# A nanobody against a Skermania SRPBCC family protein

The nanobody covered a largely helical surface of an SRPBCC family protein from Skermania, where hydrophobic and aromatic side chains lay among lysines and glutamates, with loops alongside. All structures were modelled, and every reported gain, loss or lack of change was a computed estimate, not a measurement.

Target sequence (possibly one domain of the protein): MVEIHVVEVTDAPVEIAFDYVANYENFPKFMYGMSALKPTTPDNTRGLGATFEGGMQLGPVHLKSTVETIEYEENKVLAVDSIKGFDVDMKFKFTPVDEHHAEVDAYVTYRLPGGIAGKALGKTIEPFVKIAVKYSTHELKKQIAEQYEQRKAG

Starting nanobody: QVQLVESGGGLVQAGDSLRLSCAASGRTSDDYADGWFRQALGKEREFVAVIIDKFDFTYYTDSVKGRFTISRDNAKNTVYLQMNSLKPEDTAVYYCARARFRKGFNFIDESGYDYWGQGTQVTVSS

Residues were numbered sequentially along each chain, without an antibody numbering scheme. The nanobody's CDR2 and CDR3 loops lay against the target's helical stretch from Glu126 to His138. Each candidate was made from, and compared with, the best design so far, called the template.

## 1. Ile52Met

Ile52Met, in CDR2, left predicted binding essentially unchanged, and the template stayed. Methionine rested against the target's Ile131 as isoleucine had, suggesting that either hydrophobic side chain could serve there.

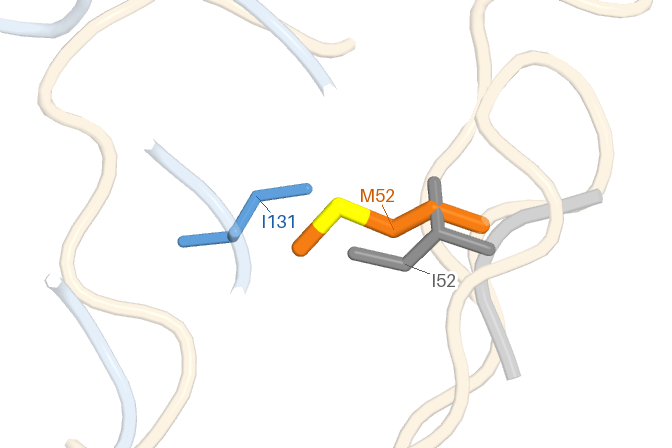
Ile52Met beside target Ile131, with the old side chain in gray, the new one in orange and target residues in blue. Here and below, any dashes link polar atoms that lie close in one sampled model; only those that persist from model to model count as bonds in the text.

## 2. Asp56Glu, Tyr59Met and Phe107Val

With Asp56Glu and Tyr59Met in CDR2 and Phe107Val in CDR3, predicted binding was greatly reduced. No reliable pose emerged. In the template, Asp56 had a backbone hydrogen bond to target Lys134, Tyr59 hydrogen-bonded to Glu126, and Phe107 covered Pro127, Phe128 and Ile131. Removing two aromatic rings may have cost too much packing, but no single edit could be blamed.

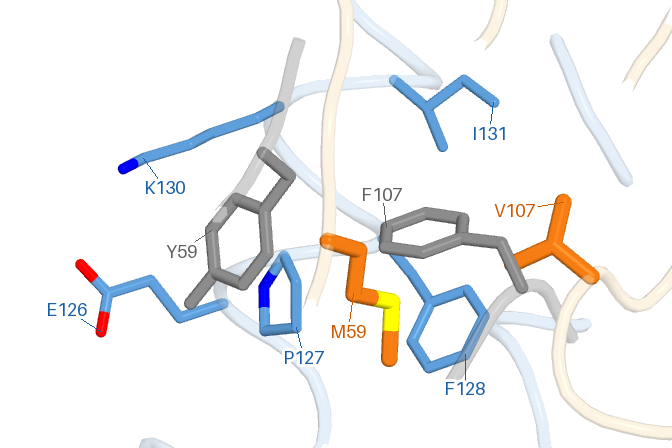
Tyr59Met and Phe107Val with target Glu126, Pro127, Phe128, Lys130 and Ile131.

## 3. Phe55Tyr

Phe55Tyr, in CDR2, improved predicted binding and became the template. The ring kept its contacts with the target's Ile131, Lys134, Tyr135 and His138, while the new hydroxyl reached Glu139. The gain probably came from adding that hydrogen bond without sacrificing packing.

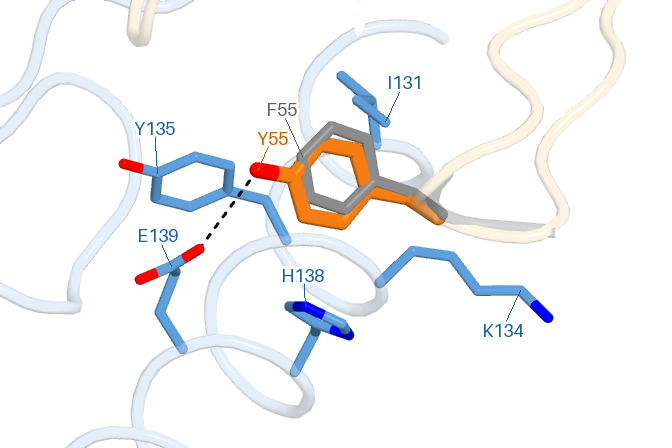
Phe55Tyr with target Ile131, Lys134, Tyr135, His138 and Glu139.

## 4. Lys103Pro and Ile108Leu

The CDR3 pair Lys103Pro and Ile108Leu scored above the template, and both edits were carried forward. Lysine had hydrogen-bonded to the backbone of target Pro28 and touched Tyr135. Proline gave up the bond but lay against both Tyr32 and Tyr135 of the target. Leu108 kept isoleucine's contact with Phe128 and lost the one with Pro127. Proline often suits aromatic neighbors and may have stiffened the loop, although neither edit was tested alone.

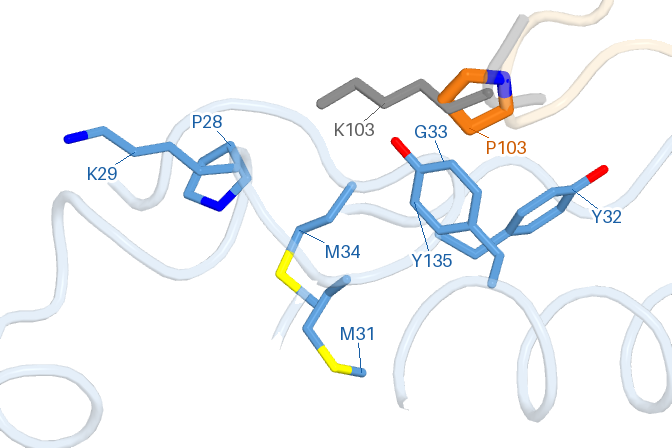
Lys103Pro with target residues including Pro28, Tyr32 and Tyr135.

## 5. Phe101Val and Leu108Trp

Phe101Val with Leu108Trp, both in CDR3, had a strongly negative predicted effect. Phenylalanine had contacted the target's Tyr32, Ile131 and Tyr135, whereas valine only grazed Tyr32. Tryptophan extended beyond target Phe128 to Thr124 and Pro127, but the binder's Tyr55 lost its hold on His138 and Glu139. The wider contact at 108 apparently could not offset the losses.

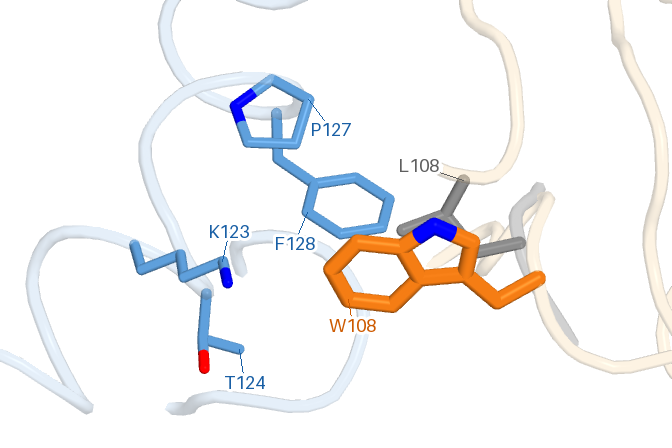
Leu108Trp with target Lys123, Thr124, Pro127 and Phe128.

## 6. Phe101Tyr and Asn106Trp

A candidate carrying Phe101Tyr and Asn106Trp in CDR3 scored far below the template. It could not be placed on the target with confidence. A hydroxyl may have fitted poorly where Phe101 met target Tyr32, Ile131 and Tyr135, or tryptophan may have been too bulky for Asn106's place beside Gly59 and Phe128.

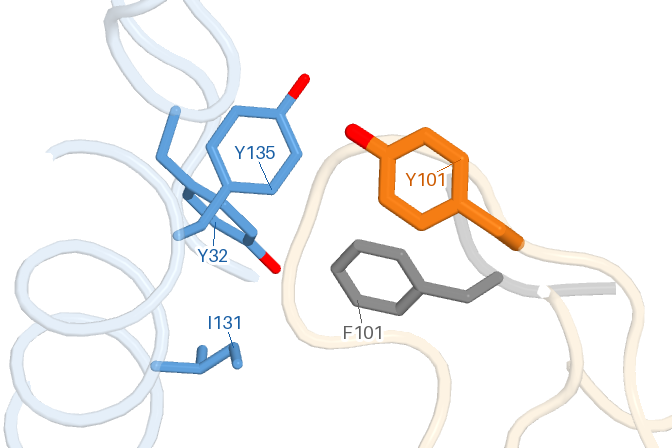
Phe101Tyr laid onto the template's pose, with target Tyr32, Ile131 and Tyr135.

## 7. Tyr32Asp, Asp56Arg and Gly112Ala

Together, Tyr32Asp in the binder's CDR1, Asp56Arg in CDR2 and Gly112Ala in CDR3 improved predicted binding, giving a new template. Positions 32 and 112 made no stable target contact before or after. Asp56 had formed a salt bridge and a backbone hydrogen bond with target Lys134, which arginine scarcely touched, so the edited residues' contacts did not explain the gain. CDR3 may have settled more favorably: Gly104 gained a backbone-to-backbone hydrogen bond with target Gly59, and Asn106 reached Pro60.

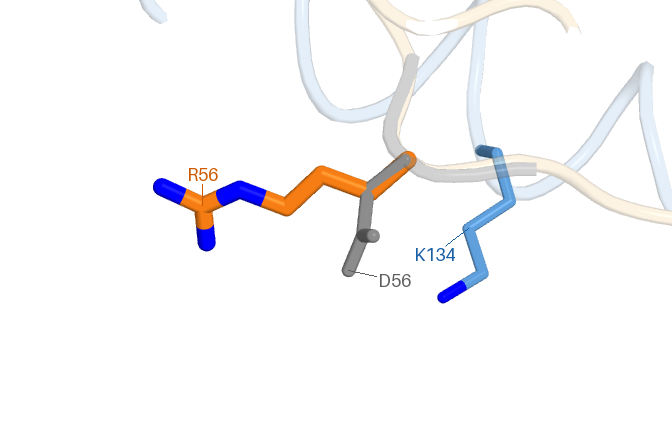
Asp56Arg beside target Lys134.

## 8. Phe57Leu, Phe101Tyr and Leu108Ala

Predicted binding was sharply reduced by Phe57Leu in CDR2 combined with Phe101Tyr and Leu108Ala in CDR3. The pose was uncertain. The smaller side chains plausibly weakened Phe57's packing against target Lys130 and Ile131 and Leu108's against Phe128. Phe101Tyr, at the contact with target Tyr32 and Tyr135, again accompanied a large drop, though again with other edits.

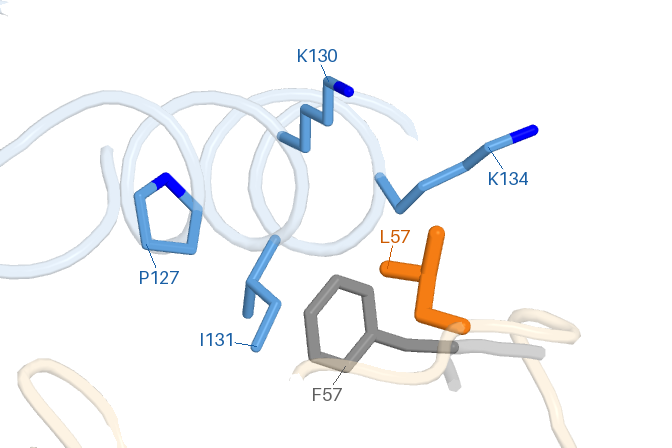
Phe57Leu with target Pro127, Lys130, Ile131 and Lys134.

## 9. Phe57Trp

On its own, Phe57Trp was expected to hurt binding badly. Tryptophan retained the contacts with target Lys130 and Ile131 and added Lys134. However, the binder's Tyr59 lost its hydrogen bond to Glu126 and its packing against Lys130, and Phe105 lost a backbone hydrogen bond to target Tyr32. The larger ring seemed to fit only by disturbing other contacts.

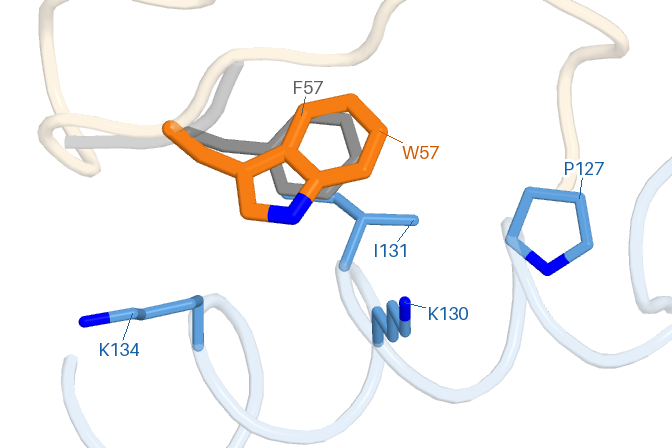
Phe57Trp with target Pro127, Lys130, Ile131 and Lys134.

## 10. Gly104Arg and Asn106Asp

The predicted effect of Gly104Arg and Asn106Asp, in CDR3, was negative. Glycine's backbone had hydrogen-bonded to the target's Tyr32 and Gly59; arginine lost both bonds and leaned on Gly33 and Gln57 instead. Asp106 stayed against Gly59 and Phe128 but lost Pro60. Glycine may have allowed a close approach that a side chain obstructed, though a new charge beside Phe128 could also have contributed.

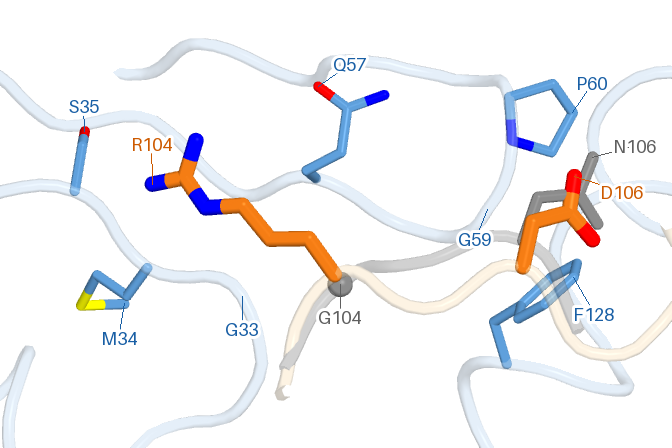
Gly104Arg and Asn106Asp with target residues including Gly33, Gln57, Gly59, Pro60 and Phe128.

## 11. Ile52Lys, Tyr55Asp and Gly104Ile

Ile52Lys, Tyr55Asp and Gly104Ile together scored far below the template. The nanobody adopted a different pose. Lys52 left target Ile131 and hydrogen-bonded to Gln57, Asp55 kept none of tyrosine's contacts, and Ile104 traded glycine's backbone bonds for packing against Leu63, Phe86 and Leu121. Two charges on a hydrophobic CDR2 face, plus bulk at 104, probably made the original pose unfavorable.

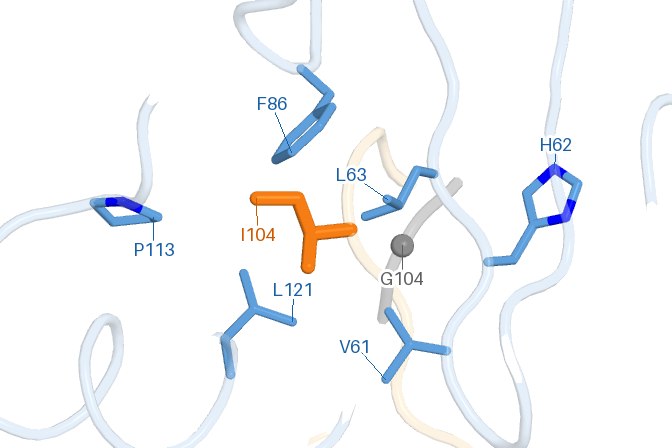
Gly104Ile, with the old binder laid onto the new pose, near target Leu63, Phe86 and Leu121.

## 12. Tyr55Ser and Gly104Ile

Tyr55Ser paired with Gly104Ile also reduced predicted binding greatly. No dependable pose was found. Serine was probably too short to replace tyrosine against target Ile131, Tyr135, His138 and Glu139, and isoleucine may have crowded the backbone contacts with Tyr32 and Gly59.

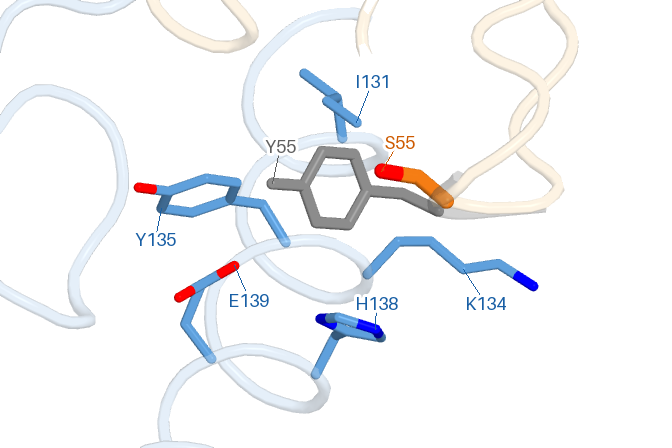
Tyr55Ser laid onto the template's pose, with target Ile131, Lys134, Tyr135, His138 and Glu139.

## 13. Tyr59Phe

Predicted binding was about the same with Tyr59Phe, so the template kept tyrosine. Phenylalanine lost the hydrogen bond to target Glu126 but still lay against Pro127 and Lys130. Unlike the hydroxyl at 55, this one appeared to add little.

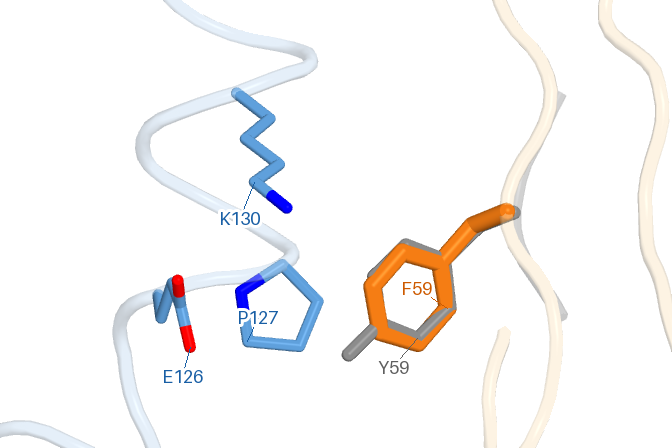
Tyr59Phe with target Glu126, Pro127 and Lys130.

## 14. Tyr55Phe and Phe107Ile

Tyr55Phe and Phe107Ile had a large negative effect on predicted binding. Phe55 lost the bond to target Glu139 and the contact with Ile131, though it touched Lys134. Ile107 kept only Phe128, giving up Pro127 and Ile131. Undoing the earlier gain at 55 probably cost something, and the smaller side chain at 107 likely added to the loss.

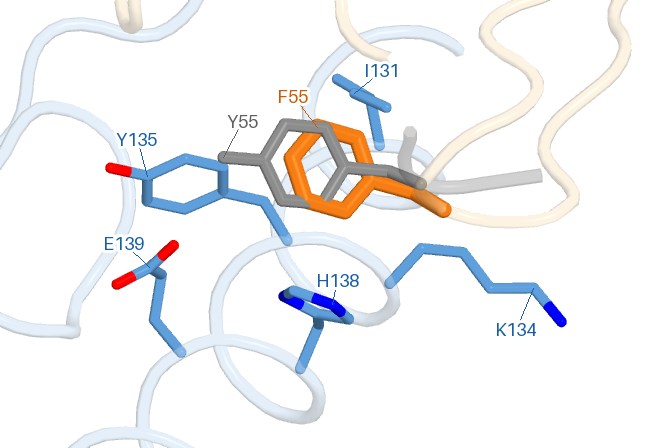
Tyr55Phe with target Ile131, Lys134, Tyr135, His138 and Glu139.

## 15. Phe107Glu

The single edit Phe107Glu scored far below the template. It yielded no trustworthy pose. Phenylalanine had covered the target's Pro127, Phe128 and Ile131, and a carboxylate would be poorly suited to that hydrophobic patch.

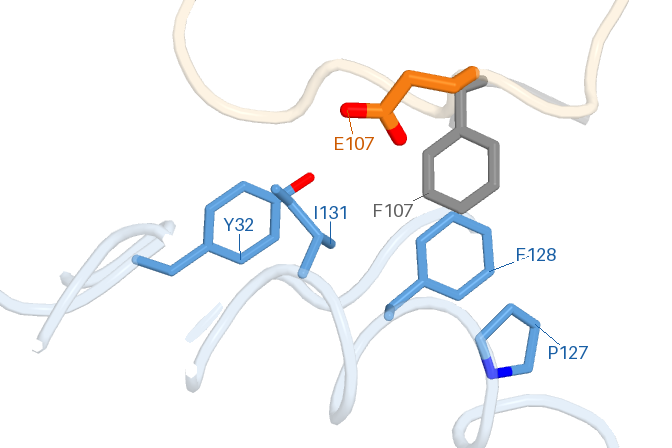
Phe107Glu laid onto the template's pose, with target Tyr32, Pro127, Phe128 and Ile131.

## The final design

Candidate 7 was the best overall, with a confidently modelled interface and predicted binding far above the start. It carried Tyr32Asp, Phe55Tyr, Asp56Arg, Lys103Pro, Ile108Leu and Gly112Ala.

Final sequence: QVQLVESGGGLVQAGDSLRLSCAASGRTSDDDADGWFRQALGKEREFVAVIIDKYRFTYYTDSVKGRFTISRDNAKNTVYLQMNSLKPEDTAVYYCARARFRPGFNFLDESAYDYWGQGTQVTVSS

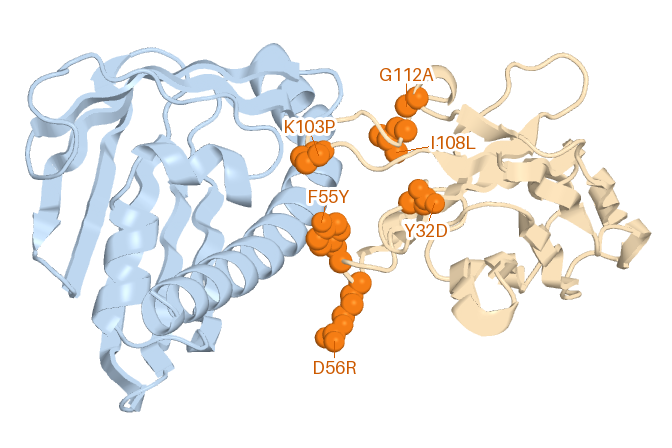
The final complex, with the target in pale blue, the binder in pale orange and side chains that differ from the start as orange spheres.

## What this target wanted from a binder

The predictions favored hydrophobic, mostly aromatic cover for the target's helical face. That meant phenylalanine at binder positions 57 and 107, tyrosine at 55 to reach target Glu139, tyrosine or phenylalanine at 59, and isoleucine or methionine at 52. On less direct evidence from combined edits, they favored Phe101 and Pro103 against the target's Tyr32 and Tyr135, Gly104 for backbone hydrogen bonds, and Asn106 and Leu108 beside target Phe128.

The clearest things to avoid were tryptophan at 57 and a negative charge at 107. Combined edits also argued against shrinking the aromatic side chains, adding a hydroxyl at 101 or placing a bulky residue at 104.